The target is the addiction module toxin RelE from the Parcubacteria group.

Target sequence: MNWKIDFSASSLKFLKQNNLEEHFIIDKIKLALRKFKGENININLKKLSGEWEGFYRIRSGRMRIIIEFQFRKNRAHIEEIDWRGNVYK

Starting nanobody (both chains numbered sequentially): QVQLQESGGGLVQAGGSLRLTCALSERISSIQRLGWFRQPPGKEREFVASLTVPFGTTHYTDSVKGRFTISRDNAENTLYLQMNSLKTEDTAVYYCAARSRDSTGSSSAFSYWGQGTQVTVSS

Co-folded model of the target and the binder:
Amino acid sequence: MNWKIDFSASSLKFLKQNNLEEHFIIDKIKLALRKFKGENININLKKLSGEWEGFYRIRSGRMRIIIEFQFRKNRAHIEEIDWRGNVYK
Amino acid sequence: QVQLQESGGGLVQAGGSLRLTCALSERISSIQRLGWFRQPPGKEREFVASLTVPFGTTHYTDSVKGRFTISRDNAENTLYLQMNSLKTEDTAVYYCAARSRDSTGSSSAFSYWGQGTQVTVSS
């Protein structure tokens, strides 16, 4: 099943500023999707609450990726990418 | 700079309905996310509902699912919260909030907030 993956403007800017390619993020999304299907995948994935209700976070090293998975539409939206240690409010 | 102004609060009996309105100073096309929050008496501000503008996707806290509906009117630059089947525990100051599309590097989900409107649900 084909999933559409898109990036917010802020996440694209983060990738550009840090000389990171989209495929690095896309590979993490693919692992998360396999985990949702029930495969035993070792990925740091957490469902968020509060201001981020309905979103998930993936941690990869110092990087945190905030994603909205739209399962009925087979779409994953990357809302934010940042480095660990940033303060959320 | 996004300025937000809530209206439509008031006193209503349990089981009743209200529609909250949030006027925005910016076009909705410049907004990434919109949200409603509430602060019950003596408690911390809590999430109620959000809308991701480019995709129209919505999220709700469990206690309001099926009763509250977040929506917007792009032509009027207005966000709404339709509140049906109100309960006394819905009593709170309600705030609208926004995340601009040009936000970068921000760890906050929402950067702009209104002043709030009081909703009181009597039994």
């Amino acid at each position: 099943m084909n999933w559409k993956i898109d990036f917010s403007a802020s996440s694209l800017k983060f990738l550009k500023q840090n000389n990171l390619e989209e495929h690095f993020i896309i590979d993490k999304i693919k692992l998360a999707l396999r985990k949702f299907k029930g495969e035993n995948i070792n990925i740091n994935l957490k469902k968020l609450s509060g201001e981020w209700e309905g979103f998930y976070r993936i941690r990869s090293g110092r990087m945190r990726i905030i994603i909205e998975f739209q399962f009925r539409k087979n779409r994953a939206h990357i809302e934010e990418i940042d480095w660990r240690g940033n303060v959320y409010k | 700079q996004v300025q937000l102004q809530e209206s439509g609060g008031g006193l209503v009996q349990a089981g009743g309905s209200l529609r909250l309105t949030c006027a925005l100073s910016e076009r909705i096309s410049s907004i990434q996310r919109l949200g409603w929050f509430r602060q019950p008496p003596g408690k911390e501000r809590e999430f109620v509902a959000s809308l991701t503008v480019p995709f129209g996707t919505t999220h709700y806290t469990d206690s309001v699912k099926g009763r509250f509906t977040i929506s917007r009117d792009n032509a009027e630059n207005t966000l709404y919260l339709q509140m049906n089947s109100l309960k006394t525990e819905d009593t709170a100051v309600y705030y609208c909030a926004a995340r601009s599309r040009d936000s970068t590097g921000s760890s906050s989900a929402f950067s702009y907030w209104g002043q709030g409107t009081q909703v009181t649900v009597s039994s």

All structures and binding outcomes here were predicted by computation, and none was measured.

## Trial 1: R99S, S108T

Together, R99S and S108T were predicted to impair binding severely. The binder's CDR3 Arg99 had formed salt bridges with target Glu79 and Glu80, while Ser108 only grazed the surface. Lost charge pairing was the likelier cause, but the variant could not be placed reliably, and neither change was isolated.

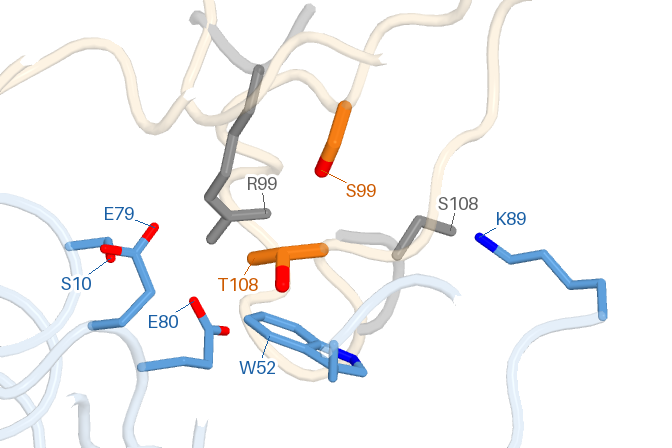
R99S and S108T near target Trp52, Glu79 and Glu80, with old side chains gray, new ones orange and target residues blue. Only one of the repeated predictions is pictured each time, with dashes for its possible hydrogen bonds; some don't hold up in repeat predictions, and the text doesn't count them.

## Trial 2: F55Y

F55Y, in CDR2, left predicted affinity essentially unchanged. Like the binder's Phe55, tyrosine lay against Asp6, Arg75 and His77 on the target's strands. Its added hydrogen bond to His77 brought no evident benefit, and the starting design remained the current lead.

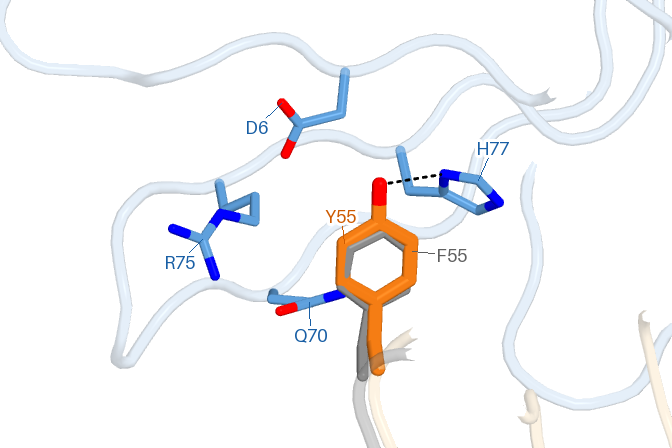
F55Y beside target Asp6, Arg75 and His77.

## Trial 3: F55M

The predicted effect of F55M was negative. Methionine kept the contact with target Asp6 but lost Arg75 and His77, suggesting that this patch suits a flat ring better than a flexible chain. The binder's Gln32 also changed partners, and its Thr57 lost a hydrogen bond to target Glu68.

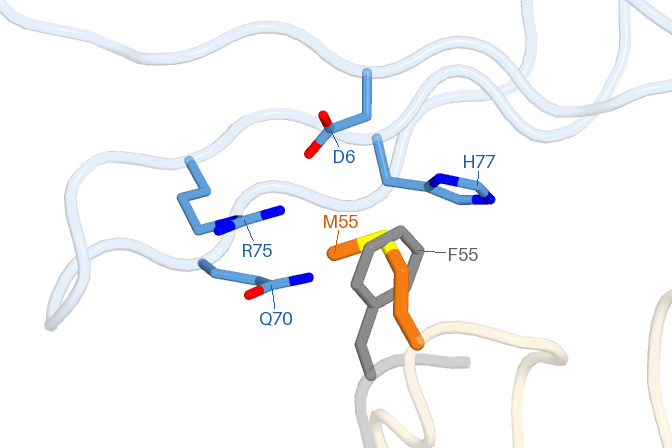
F55M with target Asp6, Arg75 and His77.

## Trial 4: F55Y, A109G

Pairing F55Y with A109G was expected to enhance affinity, and this became the current lead. Tyr55 behaved as before, so the gain pointed to A109G, at least alongside tyrosine. In CDR3, Ala109 had rested on target Glu51 and Trp52, whereas the backbones of Gly109 and neighboring Phe110 now hydrogen-bonded to Glu51. Removing the methyl group may have let the loop settle more favorably.

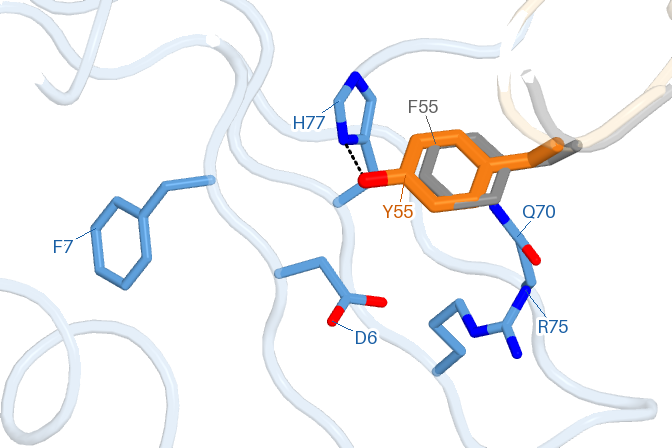
F55Y among target Asp6, Gln70, Arg75 and His77.

## Trial 5: G105D, S107Y

G105D with S107Y was computed to be roughly neutral and was not kept. The binder's Gly105 and Ser107 had made backbone hydrogen bonds to target Glu80 and Trp52, respectively. Aspartate found no lasting partner, and tyrosine only brushed Trp52 and Arg64. The binder's Ser106 perhaps compensated by engaging target Glu80 and Asp82.

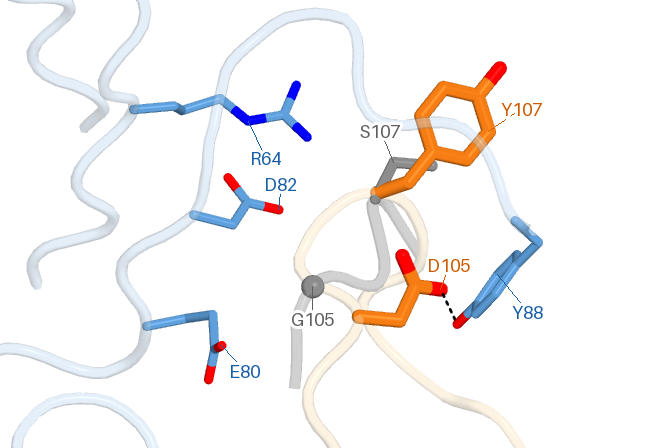
S107Y and G105D near target Arg64, Glu80 and Asp82.

## Trial 6: Y55R, G105T

Y55R plus G105T was predicted to destabilize the complex greatly. The changes replaced the ring lying on target Arg75 and His77 and the glycine whose backbone bonded to target Glu80. With no dependable model of the complex, the blame could not be divided.

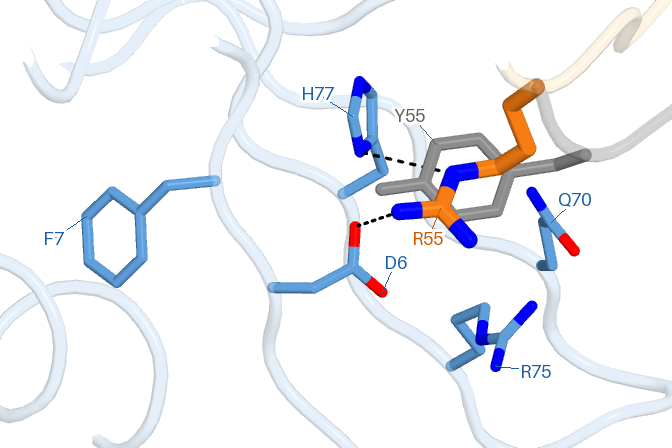
Y55R near target Asp6, Arg75 and His77.

## Trial 7: Y55N, T57N, G109I

The combination of Y55N, T57N and G109I was computed to be highly unfavorable. The binder's Asn55 left target Asp6, Arg75 and His77 to hydrogen-bond with Glu68, while Asn57 bonded to Glu68 and Gln70, both already touched by Thr57. Ile109 kept the backbone bond to target Glu51 and leaned on Trp52, which the binder's Arg33 and Arg99 no longer contacted. Losing the ring or those arginine contacts may have outweighed the new bonds.

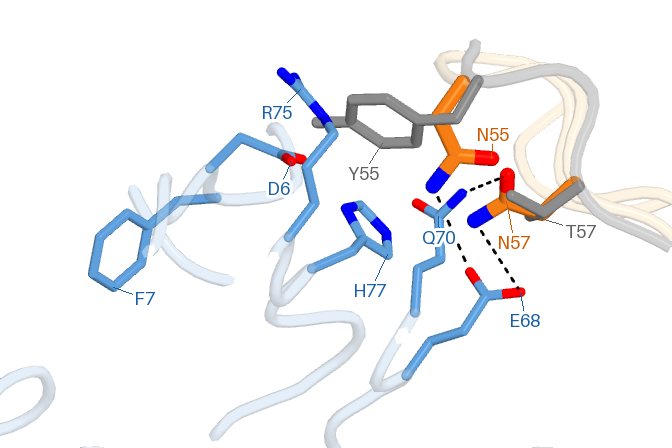
Y55N and T57N with target Glu68, Gln70, Arg75 and His77.

## Trial 8: S108I

S108I was predicted to improve binding and joined the current lead. Serine had scarcely reached target Glu51 and Trp52, whereas isoleucine nestled against Trp52, Ile66, Glu80 and Asp82, plausibly burying nonpolar surface. The binder also shifted: its Gln32 gained hydrogen bonds to target Ser8 and the Ser10 backbone, while its Thr52 lost one to Glu68.

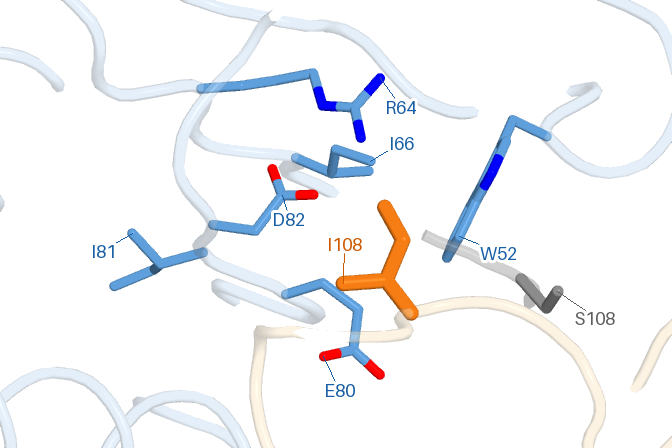
S108I beside target Trp52, Ile66, Glu80 and Asp82, with the old binder superposed on the new pose.

## Trial 9: S103D, G105M, I108L

Introducing S103D, G105M and I108L was expected to reduce affinity sharply. The binder's Ser103 and Gly105 had made little or no contact, but Ile108 was well seated against target Trp52 and Ile66. Leucine's different branching may have fitted poorly, although the uncertain pose and accompanying changes left that unresolved.

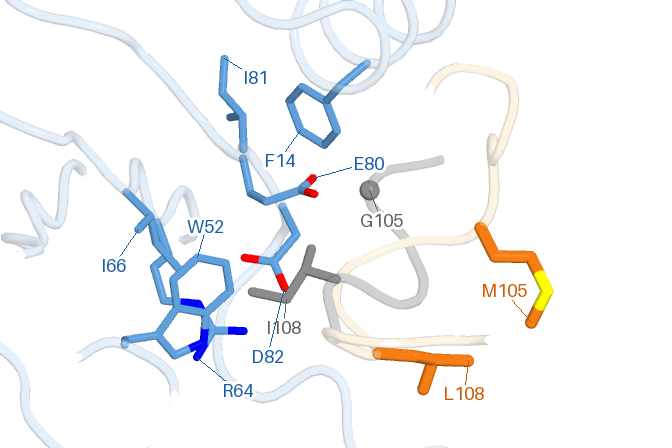
I108L and G105M near target Trp52, Ile66 and Glu80, with the variant superposed on the earlier pose.

## Trial 10: Q32R

For Q32R, in CDR1, the predicted effect was strongly negative. The binder's Gln32 had hydrogen-bonded to target Ser8, Ser10, Glu79 and Glu80, and the variant had no trustworthy placement. Despite its complementary charge, arginine may have been too long for this site in the pose adopted with Ile108.

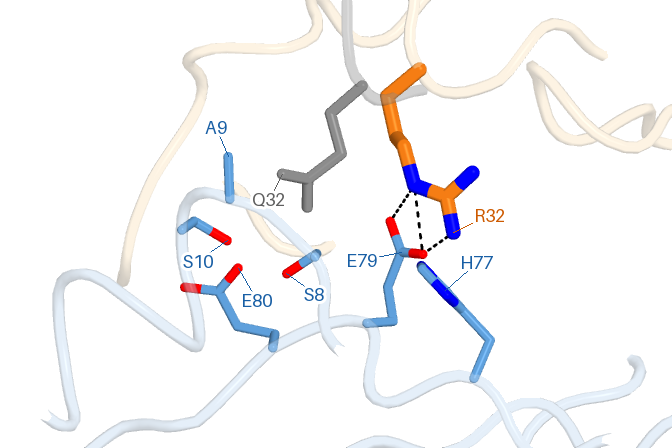
Q32R near target Ser8, Ser10, Glu79 and Glu80.

## Trial 11: G105L, I108T

G105L and I108T together were predicted to impair binding markedly. At the previously unengaged position 105, leucine only skimmed target Glu80 and Lys89. The binder's Thr108 lost isoleucine's snug contacts, the pose moved, and Gln32 let go of target Ser8. The gains of trial 8 seemed undone, though Leu105 may have added its own cost.

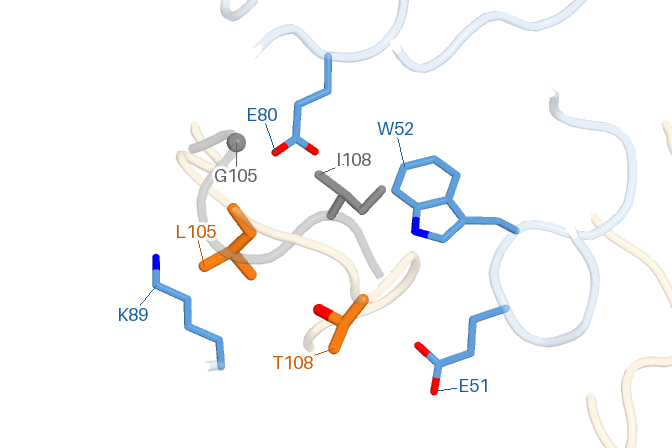
I108T and G105L with target Glu51, Trp52, Glu80 and Lys89, the old binder superposed on the new pose.

## Trial 12: R33P, D102L, I108R

A large predicted loss of affinity followed R33P, D102L and I108R. The binder's Arg33 had bonded to the backbone of target Glu51 and lain against Trp52 and Glu79, while Asp102 made a backbone hydrogen bond with target Lys13. Proline removed that long side chain, and Arg108 introduced charge where isoleucine had met target Ile66. No reliable complex emerged to show which mattered.

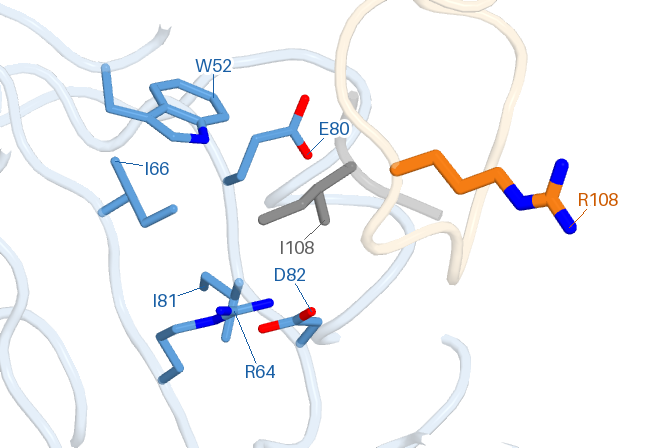
I108R near target Trp52, Arg64 and Ile66, with the variant superposed on the earlier pose.

## Trial 13: H59R, R99E, T104Y

H59R, R99E and T104Y were jointly computed to be very unfavorable. The binder's His59 had lain along target Glu53 to Phe55 and bonded to Glu68, while Thr104 had no steady partner. R99E turned a salt bridge with target Glu80 into probable repulsion, a plausible cause that the poorly defined pose could not confirm.

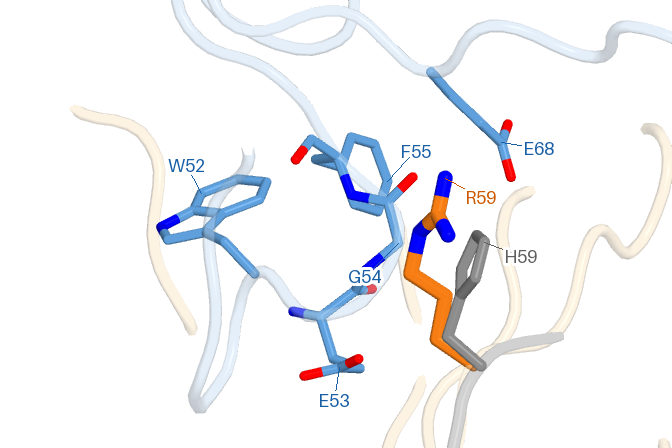
H59R near target Glu53, Gly54, Phe55 and Glu68, with the variant superposed on the earlier pose.

## Trial 14: Y55R

On its own, Y55R was predicted to destabilize the complex severely. The binder's Tyr55 had covered target Asp6, Arg75 and His77, hydrogen-bonding to Asp6. The variant's position was uncertain, but losing the ring and bringing positive charge near Arg75 could explain the result, and perhaps that of trial 6.

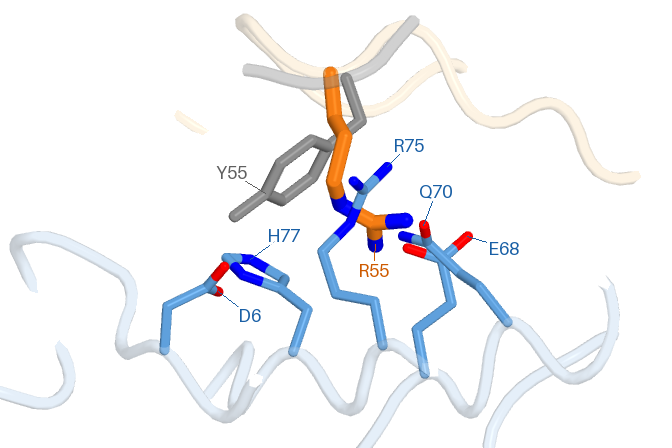
Y55R beside target Asp6, Arg75 and His77, with the variant superposed on the earlier pose.

## Trial 15: Q32R, S107N, I108S

Combining Q32R, S107N and I108S was expected to enhance affinity, and all three entered the current lead. The binder's Arg32 replaced glutamine's neutral bonds to target Glu79 and Glu80 with salt bridges, while still bonding to Ser10. Asn107 reached target Arg64, where serine had lacked a steady partner. Ser108 gave up isoleucine's packing, and the binder shifted, restoring its Thr52 bond to target Glu68.

Since Q32R alone had fared so badly, its value evidently depended on one or both CDR3 changes. Removing Ile108 may have allowed a pose with room for arginine.

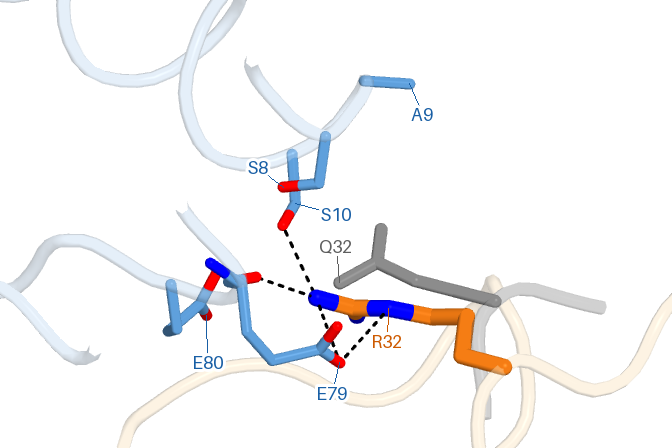
Q32R with target Ser10, Glu79 and Glu80.

## Trial 16: R33W, R99N

R33W with R99N was predicted to impair binding drastically. Both binder arginines had flanked target Trp52, with Arg33 also touching target Phe55 and Glu79, and Arg99 pairing with Glu79 and Glu80. Stripping positive charge from this acidic surface was a likely cause, though the variant could not be positioned with confidence.

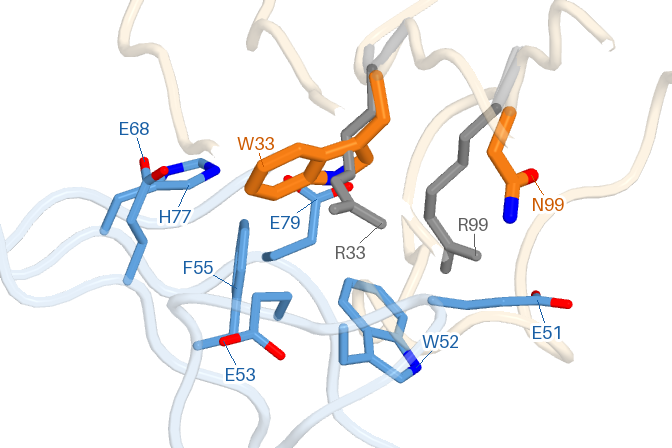
R33W and R99N near target Trp52, Phe55 and Glu79, with the variant superposed on the earlier pose.

## Trial 17: T52L, S108G, F110L

The predicted effect of T52L, S108G and F110L was heavily negative. Leucine could not reproduce the side-chain hydrogen bonding of the binder's Thr52, a partner of target Glu68. Phe110 had lain against target Glu51, and Ser108 had contributed little contact. Without a credible pose, no single change could be held responsible.

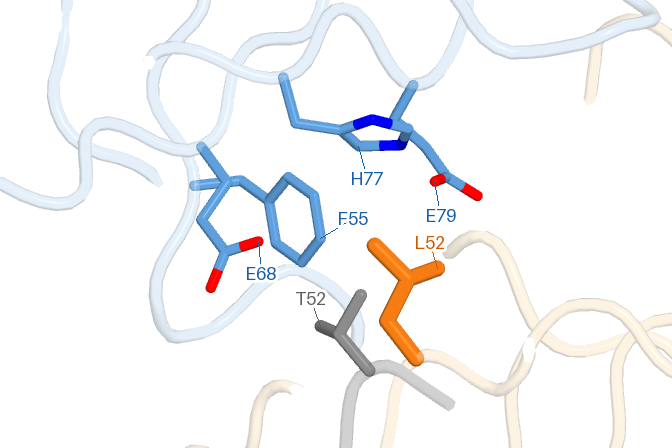
T52L near target Phe55, Glu68 and His77.

## Trial 18: T57H

T57H was computed to be unfavorable. The binder's Thr57 had rested against target Glu68, and histidine kept that contact while adding Gln70. The contacts did not explain the loss.

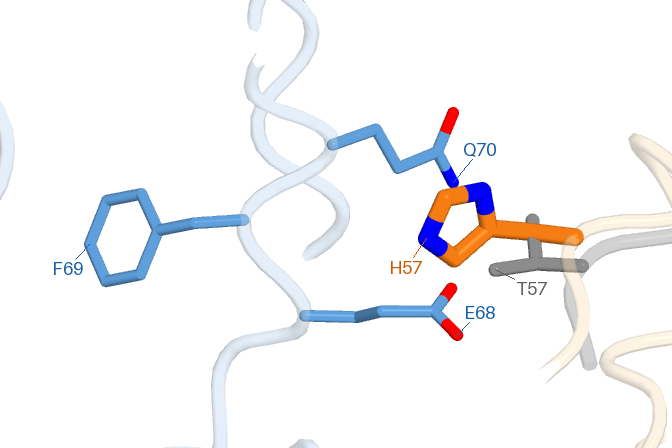
T57H beside target Glu68 and Gln70.

## The final design and what the target favors

The best design came from trial 15. It differed from the start by Q32R, F55Y, S107N and A109G, and was predicted to bind far better, with a confidently modelled interface.

Final sequence: QVQLQESGGGLVQAGGSLRLTCALSERISSIRRLGWFRQPPGKEREFVASLTVPYGTTHYTDSVKGRFTISRDNAENTLYLQMNSLKTEDTAVYYCAARSRDSTGSNSGFSYWGQGTQVTVSS

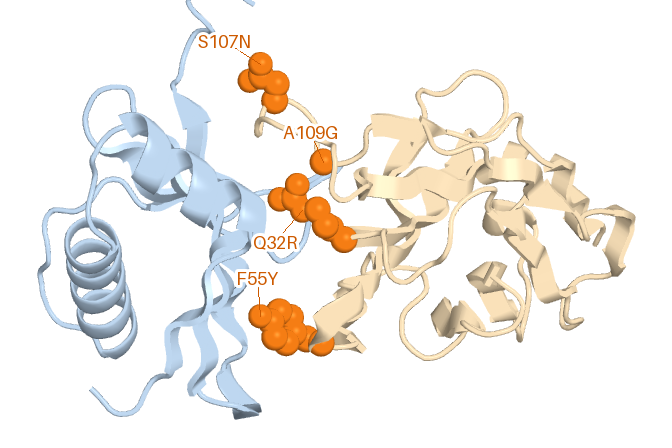
The final complex, with the target pale blue, the binder pale orange and side chains that differ from the start as orange spheres.

The predictions favored positive charge facing target Glu79 and Glu80, supplied by binder Arg99 and, given a compatible CDR3, Arg32, with Arg33 lying across target Trp52. They favored an aromatic ring at binder position 55 against target Arg75 and His77, and glycine over alanine at 109, where the backbone met target Glu51. The modelled interface also used small polar side chains: binder Thr52 and His59 bonded to target Glu68, and Ser106 and Asn107 to Arg64.

The predictions argued against methionine or arginine at binder position 55 and histidine at 57. Every variant lacking Arg33 or Arg99 also fared poorly, though always with other changes present. Ile108 and Arg32 each appeared in an improved design, but the predictions favored treating them as alternatives that belong to different poses.